The target is an N-acetylmuramoyl-L-alanine amidase from Nocardiopsaceae, possibly a single domain of it.

Target sequence: MVNIVSRADWGARKPRNRTTTTWSSRTEFVVHYSEGPTTQTPRQIQDFHMDGNGWSDIGYNFLVAADGTVYEGRGWLVIGAHASNHNTAGIGVCFIGRDGDATAAVRDSIREMYEEALRLGENELDKLGHRDVNSTDCPGDDLYAWVREGMPASGSGGAA

Starting nanobody binder, numbered sequentially rather than by an antibody scheme: QVQLVESGGGVVQPGRSLRLSCAASGSISSLNVMGWYRQAPGKQRELVASIILEDDELNYADSVKGRFTISRDNSKNTMYLQMNSLKPEDTAVYYCYANDGGPEGPAFGSSGIYWGQGTQVTVSS

Predicted structure:
């Protein structure tokens, strides 16, 4: 079971709107970075998306801080605003940081969220970076390489 | 690049209506949000209304709910703000806004944001 810091615990604003989907629609797991400092908070990202972009809420379904802490964004079944044309199908998980900032703790937490999505859901989930589905550098070269390797567990590097 | 051109501002009496238009041109197929912001004298620019273009989800500031309606005509690449029951506190410069950026932001929202030139709305007797 993954420990997730709730919206109430990190001081989330109420969303302006919510649109839900079903587990049968979820077929993608999309990894992002925030492209901001690792000290950026979920509330700062929410304010940027809602006030700066005019969105209904923080765009990501979940977020992961540099220490591996997982934060509830929109949650499992609310349609996100994280990957154009992939927000219904895709669960968006954002590392709070820039290219090169992700730690083993971050990668382990993202993988645990992927595994939790498989346990809760109905479908296999394609393991994707944001750049796989949209024109963007997200989630940065370092984290993206790990996603392309299939999101291996820490210390799972075997003999070649 | 995206260009946004507003029209429809003016001076009206309280209780009257105005309709703002925003014509979008350029690389508009990549836009994911369009909307209206306003800035009153001595205040910060604030969101009035927005449309999430993927699913047409509408958002409104609390101060305008029930009075303002945002809409768009895709065939003309034009967005509208119907402003009914106007009040003196609605007096502001209204800016058309669009965003083609992702949720990530180099320096928090500096990339992929487009603004119109603004149109003045003045509500006074």
């Amino acid at each position: 079971m993954v420990n997730i810091v709730s919206r109430a615990d990190w001081g989330a604003r109420k969303p302006r709107n919510r649109t839900t989907t079903t587990w049968s629609s979820r077929t993608e797991f999309v990894v992002h970075y925030s492209e901001g400092p690792t000290t950026q908070t979920p509330r700062q990202i929410q304010d940027f998306h809602m006030d700066g972009n005019g969105w209904s809420d923080i765009g990501y379904n979940f977020l992961v801080a540099a220490d591996g802490t997982v934060y509830e964004g929109r949650g499992w079944l609310v349609i996100g605003a994280h990957a154009s044309n992939h927000n219904t199908a895709g669960i968006g998980v954002c590392f709070i940081g820039r290219d090169g900032d992700a730690t083993a703790a971050v990668r382990d937490s993202i993988r645990e969220m992927y595994e939790e999505a498989l346990r809760l859901g109905e479908n296999e989930l394609d393991k994707l970076g944001h750049r796989d589905v949209n024109s963007t550098d997200c989630p940065g070269d370092d984290l993206y390489a790990w996603v392309r390797e299939g999101m291996p567990a820490s210390g799972s590097g075997g003999a070649a | 690049q995206v260009q946004l051109v507003e029209s429809g501002g003016g001076v009206v009496q309280p209780g009257r209506s105005l309709r703002l238009s925003c014509a979008a041109s350029g690389s508009i197929s990549s836009l994911n949000v369009m909307g209206w912001y306003r800035q009153a004298p001595g205040k910060q620019r604030e969101l009035v209304a927005s449309i999430i273009l993927e699913d047409d989800e509408l958002n409104y500031a609390d101060s305008v709910k029930g009075r303002f309606t945002i809409s768009r005509d895709n065939s003309k690449n034009t967005m509208y703000l119907q402003m009914n029951s106007l009040k003196p506190e609605d007096t502001a410069v209204y800016y058309c806004y669009a965003n083609d950026g992702g949720p990530e932001g180099p320096a928090f929202g500096s990339s992929g944001i487009y603004w119109g030139q603004g149109t003045q709305v003045t509500v006074s007797s």

Every structure and outcome described here is a computed prediction, and none has been measured.

The first mutant combines I52Y/Y97H/F108Y. In the starting binder, Ile52 of CDR2 rests against target Trp55. In CDR3, Tyr97 hydrogen-bonds to the backbone of target Gly52 and Asn53 and leans on Asn53, while Phe108 grazes target Phe48. Against the running best, so far the starting design, these swaps are predicted to leave a much poorer binder. No reliable binding pose emerges, and no single swap can be blamed.

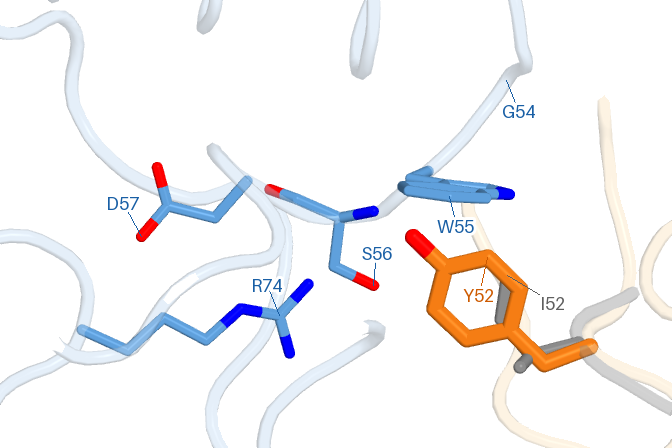
I52Y near target Gly54, Trp55 and Ser56, overlaid on the earlier pose, with the old side chain gray, the new one orange and target residues blue. These views use one predicted model apiece and draw its polar contacts as dashes; the description keeps to bonds found in a majority of the models.

Y97W alone enlarges the binder's ring beside target Gly52 and Asn53 and removes its hydrogen-bonding hydroxyl. Predicted binding deteriorates. The mutant has no dependable pose, perhaps because an indole is too bulky to fit against this target loop.

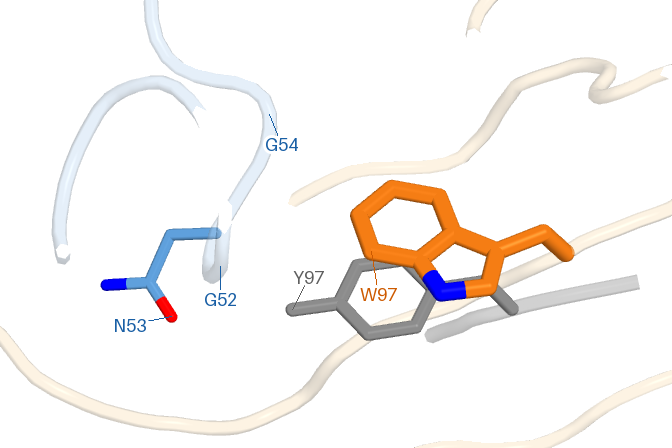
Y97W beside target Gly52, Asn53 and Gly54.

Y97D/E104L/P106G alters Tyr97 along with more of CDR3. Binder Glu104 lies against target Tyr33, Ser34 and Cys138 and hydrogen-bonds to His130 and Thr136, while binder Pro106 brushes target Glu35. Carrying these swaps, the binder is expected to be far weaker than the running best. Its placement becomes uncertain. Leucine cannot make the glutamate's hydrogen bonds and glycine may loosen the loop, but these effects cannot be separated from that of Y97D.

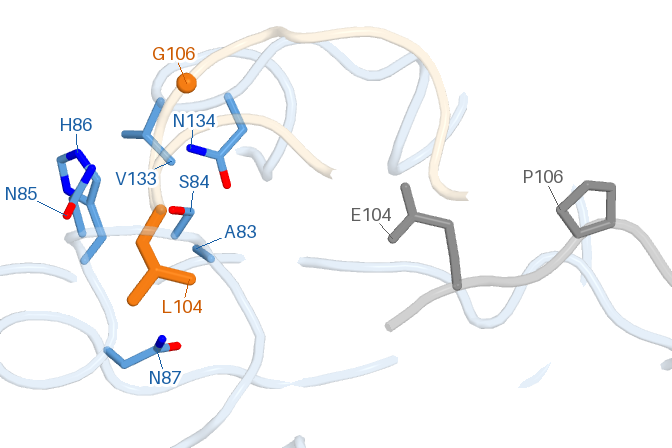
E104L and P106G overlaid on the earlier pose, with target Ala83 to Asn87, Val133 and Asn134.

G102S adds a small side chain to a CDR3 glycine that only skims target Asn53 and Trp55. Introduced into the binder, it lowers the predicted affinity. Serine makes the same faint contacts, so these do not explain the loss. The loop may need a backbone shape that glycine adopts more easily.

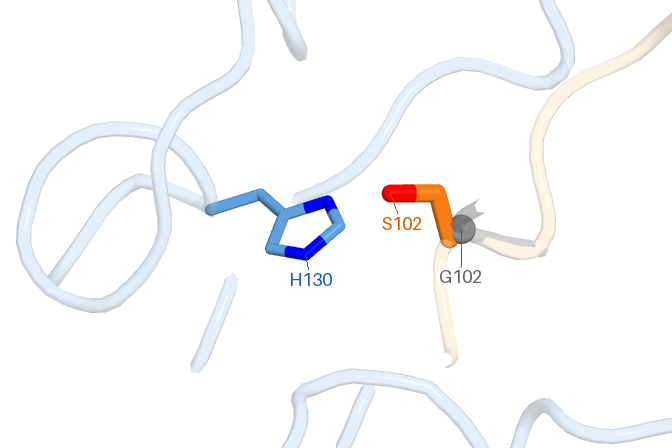
G102S with target His130.

Consider I52L, which exchanges the binder's isoleucine on target Trp55 for its isomer. It tends to worsen modelled binding. Leucine still lies against the tryptophan, so the cause may be subtle: isoleucine branches closer to the backbone and may fit the ring more snugly.

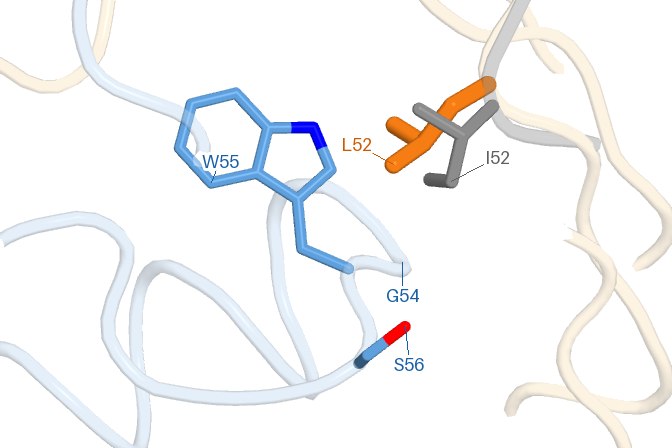
I52L beside target Gly54, Trp55 and Ser56.

E54K/D56G/E57K removes acidic side chains from CDR2. Binder Glu54 hydrogen-bonds to target Asn87 and the backbone of Asn85. Binder Asp56 has no lasting contact, and Glu57 lies against target Asn17 and hydrogen-bonds to Ser56. Against the running best, the mutant is predicted to be a much poorer binder. It finds no convincing pose, plausibly because lysines cannot accept hydrogen bonds as glutamates do, though the swaps are not tested separately.

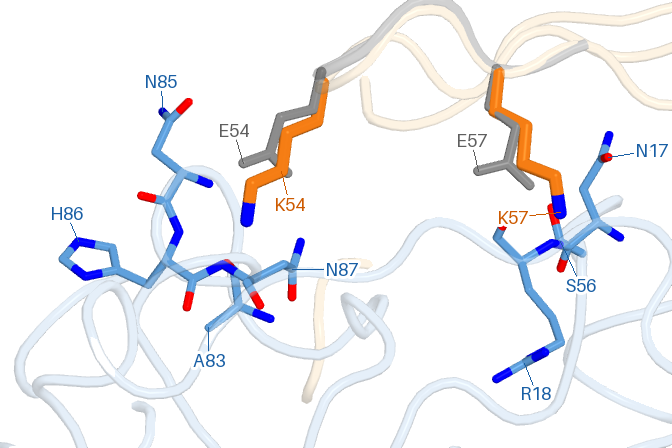
E54K and E57K overlaid on the earlier pose, with target Asn17, Arg18, Ser56, Asn85 and Asn87.

P103G removes a CDR3 proline ring that nestles among target Trp55, Tyr60, His82 and His130, at a position whose backbone hydrogen-bonds to target His49. Computed binding deteriorates sharply, and no trustworthy pose remains. Proline probably both fills this aromatic pocket and stiffens the loop, and glycine can do neither.

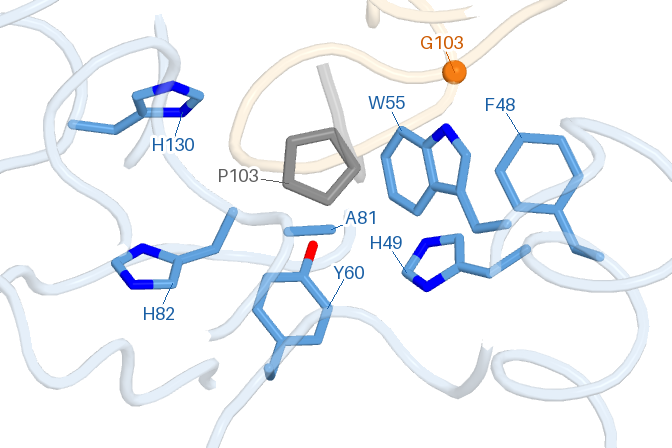
P103G overlaid on the earlier pose, among target His49, Trp55, Tyr60, His82 and His130.

E54R reverses the charge of just the binder glutamate that bonds to target Asn85 and Asn87. Carrying it, the binder is predicted to be weaker than the running best. The model cannot place it with confidence. The site seems to need a hydrogen-bond acceptor of the right reach, whereas arginine is a longer donor.

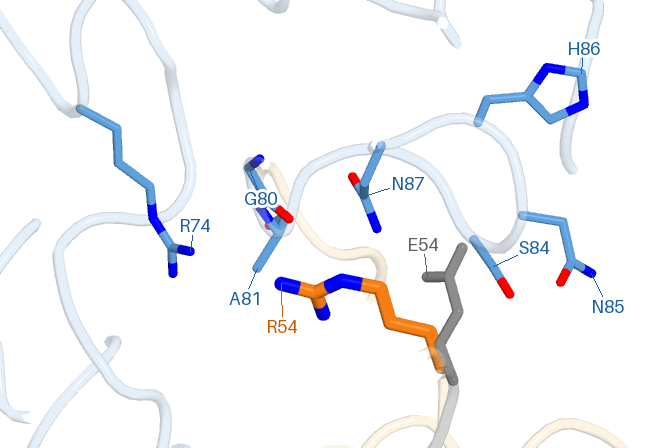
E54R overlaid on the earlier pose, near target Ser84 to Asn87.

G105L puts a side chain on a CDR3 glycine whose backbone hydrogen-bonds to that of target Ser34. Introduced into the binder, it improves the predicted affinity, and this mutant becomes the running best. Leucine keeps the backbone bond and settles against target Gly36. Binder Pro106 now rests on target Phe48, and binder Glu57 gains a hydrogen bond to the backbone of target Arg18. The likely benefit is extra buried surface at no cost to the backbone pairing.

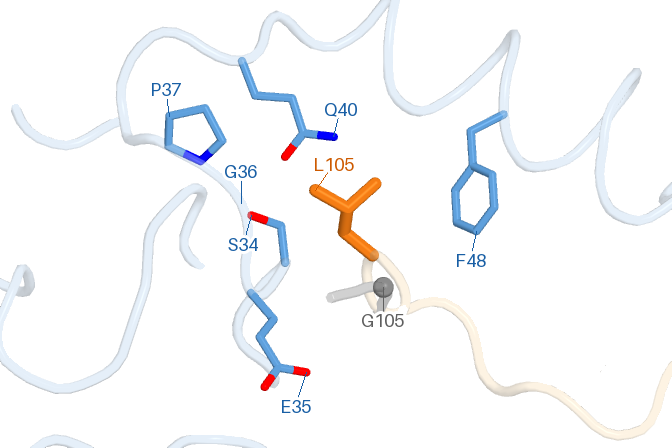
G105L beside target Ser34 to Pro37, Gln40 and Phe48.

Consider D55G, made on top of G105L, which strips a CDR2 aspartate that just grazes target Thr19. It tends to improve modelled binding and is carried forward. Glycine makes no lasting contact, and hydrogen bonds from binder Glu57 to the target Arg18 backbone and from the binder Pro103 backbone to target Tyr60 drop out. The contacts thus do not explain the gain. Glycine may simply ease the CDR2 turn.

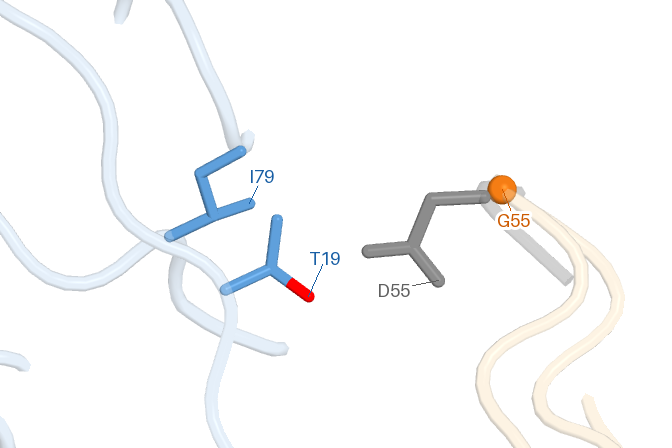
D55G with target Thr19 and Ile79.

Y97M/N99L/S111G changes CDR3. In the running best, Tyr97 hydrogen-bonds to the target Gly52 backbone and leans on target Asn53. Binder Asn99 hydrogen-bonds to that same asparagine, and Ser111 has no stable contact. Against the running best, these swaps are predicted to leave a much better binder, and all are kept. Met97 only brushes target Gly52 and Asn53, Leu99 lies against target Asn53 and Trp55, and Gly111 stays clear of the target. Nonpolar cover for the tryptophan may outweigh the lost hydrogen bonds, although no swap can be credited alone. The Tyr97 hydroxyl is evidently dispensable in this setting.

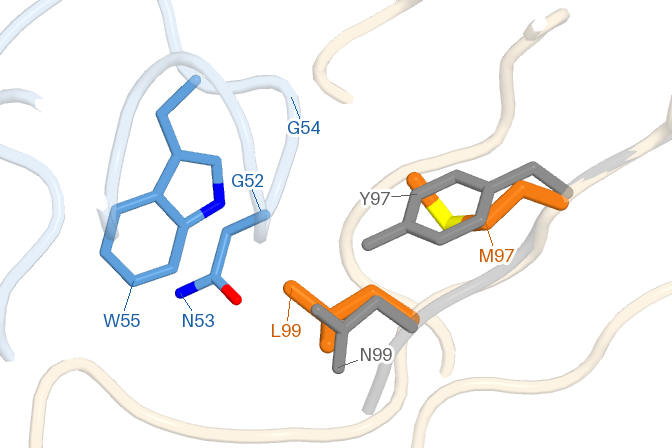
Y97M and N99L beside target Gly52 to Trp55.

E54T shortens the binder glutamate that reaches target Asn85 and Asn87. Predicted binding deteriorates greatly. Threonine makes only glancing contact with Asn87. Binder Ser50 moves against target Gly54, while framework Leu47 leaves target Arg16. Together with E54R, this suggests that polarity alone is not enough and that the site needs glutamate's length and carboxylate.

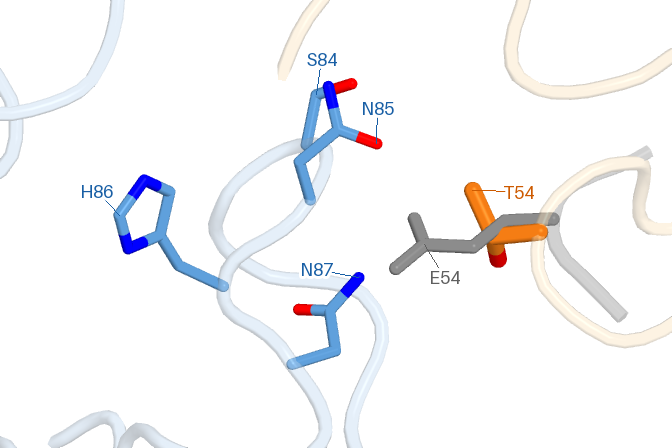
E54T near target Ser84 to Asn87.

E57Y/G102P/E104L spans CDR2 and CDR3. In the running best, Glu57 lies against target Asn17 and hydrogen-bonds to Thr19, Ser56 and, once again, the Arg18 backbone. Binder Gly102 skims target Asn53 and Trp55, and binder Glu104 rests on target Tyr33 and Cys138 while bonding to His130 and Thr136. Carrying these swaps, the binder is expected to be far weaker than the running best. No credible pose is found. Losing either carboxylate, or constraining the loop with proline, could be responsible.

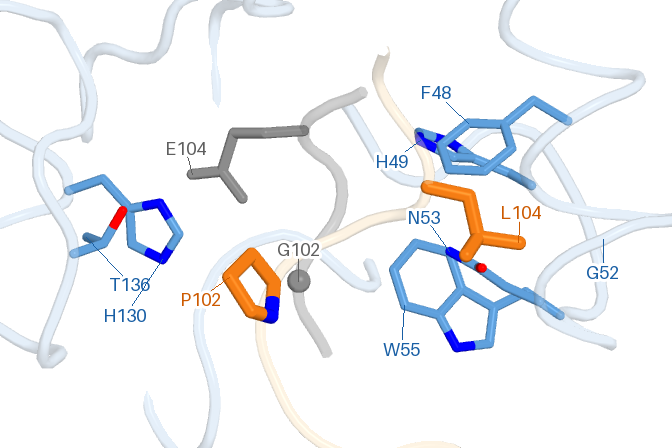
G102P and E104L overlaid on the earlier pose, with target His49, Asn53, Trp55, His130 and Thr136.

L99V/G102D/P103L alters the binder residues that meet target Trp55 from CDR3: Leu99 and Gly102, which also touch target Asn53, and Pro103 in its aromatic pocket. Introduced into the binder, these swaps severely compromise the predicted affinity. Val99 keeps only Asn53, Asp102 grazes target Ser135, and Leu103 has no lasting contact. Binder Asn32 loses a hydrogen bond to target Trp55, and binder Glu104 loses target Tyr33 and Thr136. Binder Phe108 gains contact with target Gln40, but the loop tip appears to have left its pocket, for which any of the swaps may be responsible.

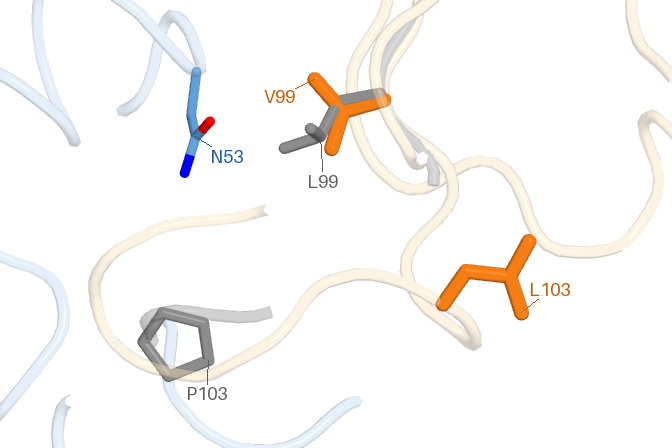
L99V and P103L with target Asn53, the old binder overlaid on the new pose.

Consider N59Q, which lengthens a CDR2 asparagine that lies against target Arg16 and Ser56 and hydrogen-bonds to the serine. It tends to worsen modelled binding greatly. Glutamine keeps the packing but loses the hydrogen bond. Binder Glu57 also loses its bonds to target Thr19 and Ser56, and binder Asn32 its bond to target Trp55, while binder Ser50 moves against target Gly54. An extra methylene seems enough to disturb a closely spaced polar network.

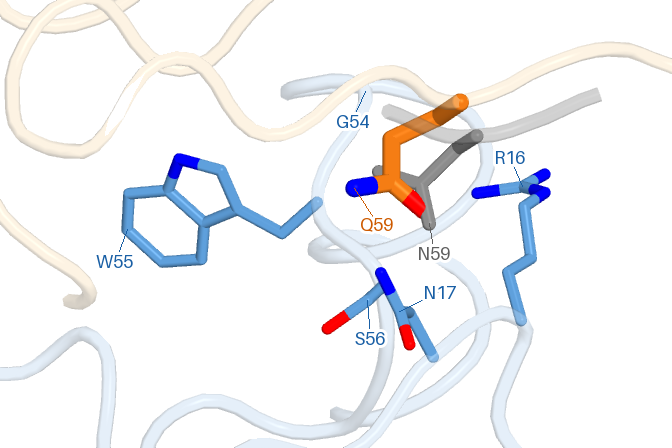
N59Q beside target Arg16, Asn17 and Gly54 to Ser56.

E104S shortens the binder glutamate that rests on target Tyr33 and Cys138 and bonds to His130 and Thr136. Against the running best, it is predicted to leave a poorer binder. Serine merely brushes target Asn134, and the pose shifts. Binder Val33 and Pro103 come off target Trp55, Pro103 loses its backbone bond to target His49, and binder Phe108 meets target Gln40. The long acidic side chain probably anchors CDR3 and so helps to seat its neighbors.

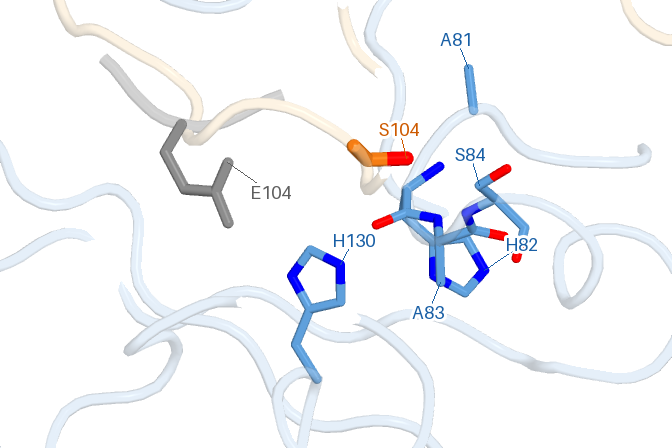
E104S with target Ala81 to Ser84 and His130, the old binder overlaid on the new pose.

S50H/I52K/G102D replaces binder Ser50, which hydrogen-bonds to the target Gly54 backbone, along with Ile52 on target Trp55 and Gly102, which skims that same ring. Computed binding deteriorates steeply, and the pose is no longer reliable. Larger or charged side chains may crowd the tryptophan's loop, but their individual shares are unknown.

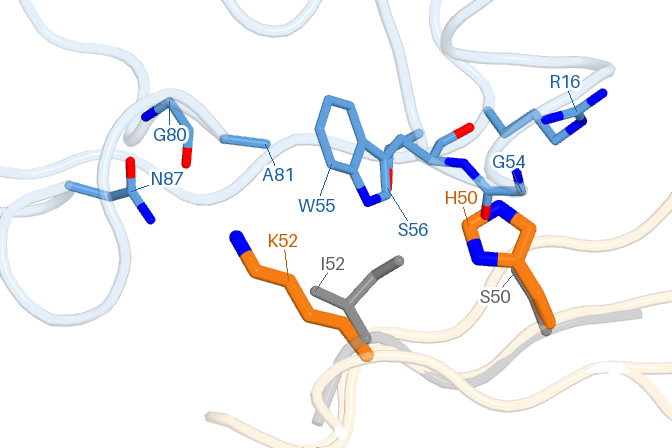
S50H and I52K overlaid on the earlier pose, near target Arg16 and Gly54 to Ser56.

E57Y alone puts an aromatic ring in place of the binder glutamate that lies against target Asn17 and bonds to Arg18, Thr19 and Ser56. Carrying it, the binder is predicted to be far weaker than the running best. Tyrosine rests on Thr19 without making those hydrogen bonds. The pose shifts, and binder Glu104 loses contact with target Tyr33. Ring packing appears to be a poor substitute for a carboxylate at this polar patch.

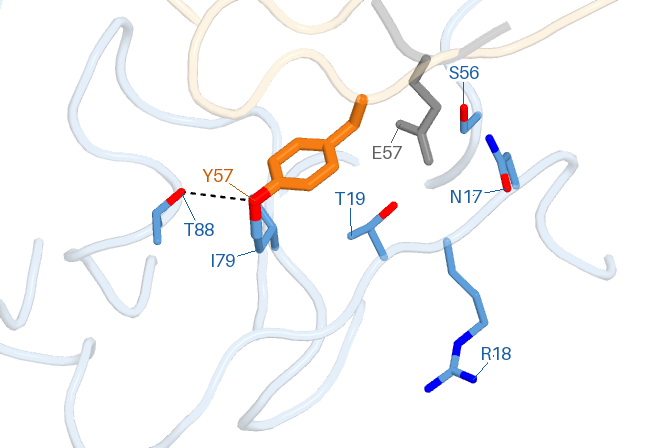
E57Y near target Asn17, Arg18, Thr19 and Ser56.

The best design overall carries D55G/Y97M/N99L/G105L/S111G. It is predicted to bind far better than the starting nanobody, with a confidently modelled interface.

Final binder: QVQLVESGGGVVQPGRSLRLSCAASGSISSLNVMGWYRQAPGKQRELVASIILEGDELNYADSVKGRFTISRDNSKNTMYLQMNSLKPEDTAVYYCMALDGGPELPAFGSGGIYWGQGTQVTVSS

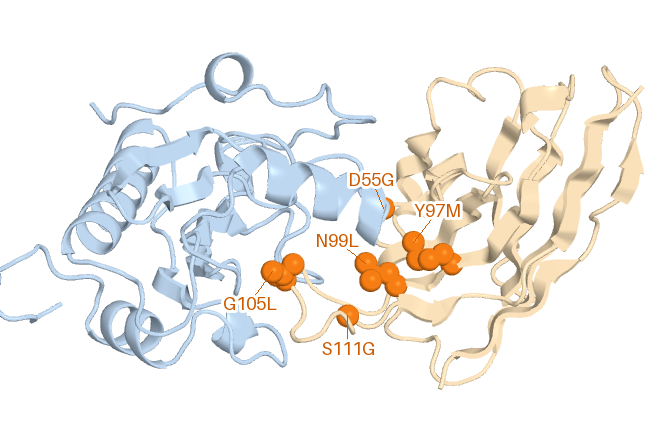
The whole final complex, with the target pale blue, the binder pale orange and side chains that differ from the start as orange spheres.

The predictions favor a binder that surrounds target Trp55 with well-fitted nonpolar side chains: Val33, Ile52, Leu99 and Pro103, the last also filling the pocket formed with target Tyr60, His82 and His130. Binder Asn32 adds a hydrogen bond to the tryptophan, and binder Tyr37 and Ser50 hold the target backbone around Gly54. At the edge, leucine at binder position 105 and proline at 106 cover target Gly36 and Phe48.

The polar patches favor side chains of exact reach. The binder does best with glutamate at 54 for target Asn85 and Asn87, glutamate at 57 for target Arg18, Thr19 and Ser56, asparagine at 59 for target Ser56, and glutamate at 104 for target His130 and Thr136. Glycine is preferred at binder positions 55 and 102, and methionine is accommodated at 97 alongside Leu99 and Gly111.

The predictions argue against shortening the anchoring glutamates or making them basic or hydrophobic, against lengthening Asn59, against replacing Ile52 or Pro103, and against a bulkier ring at 97. They favor adding nonpolar contact beside these anchors while leaving the anchors themselves in place.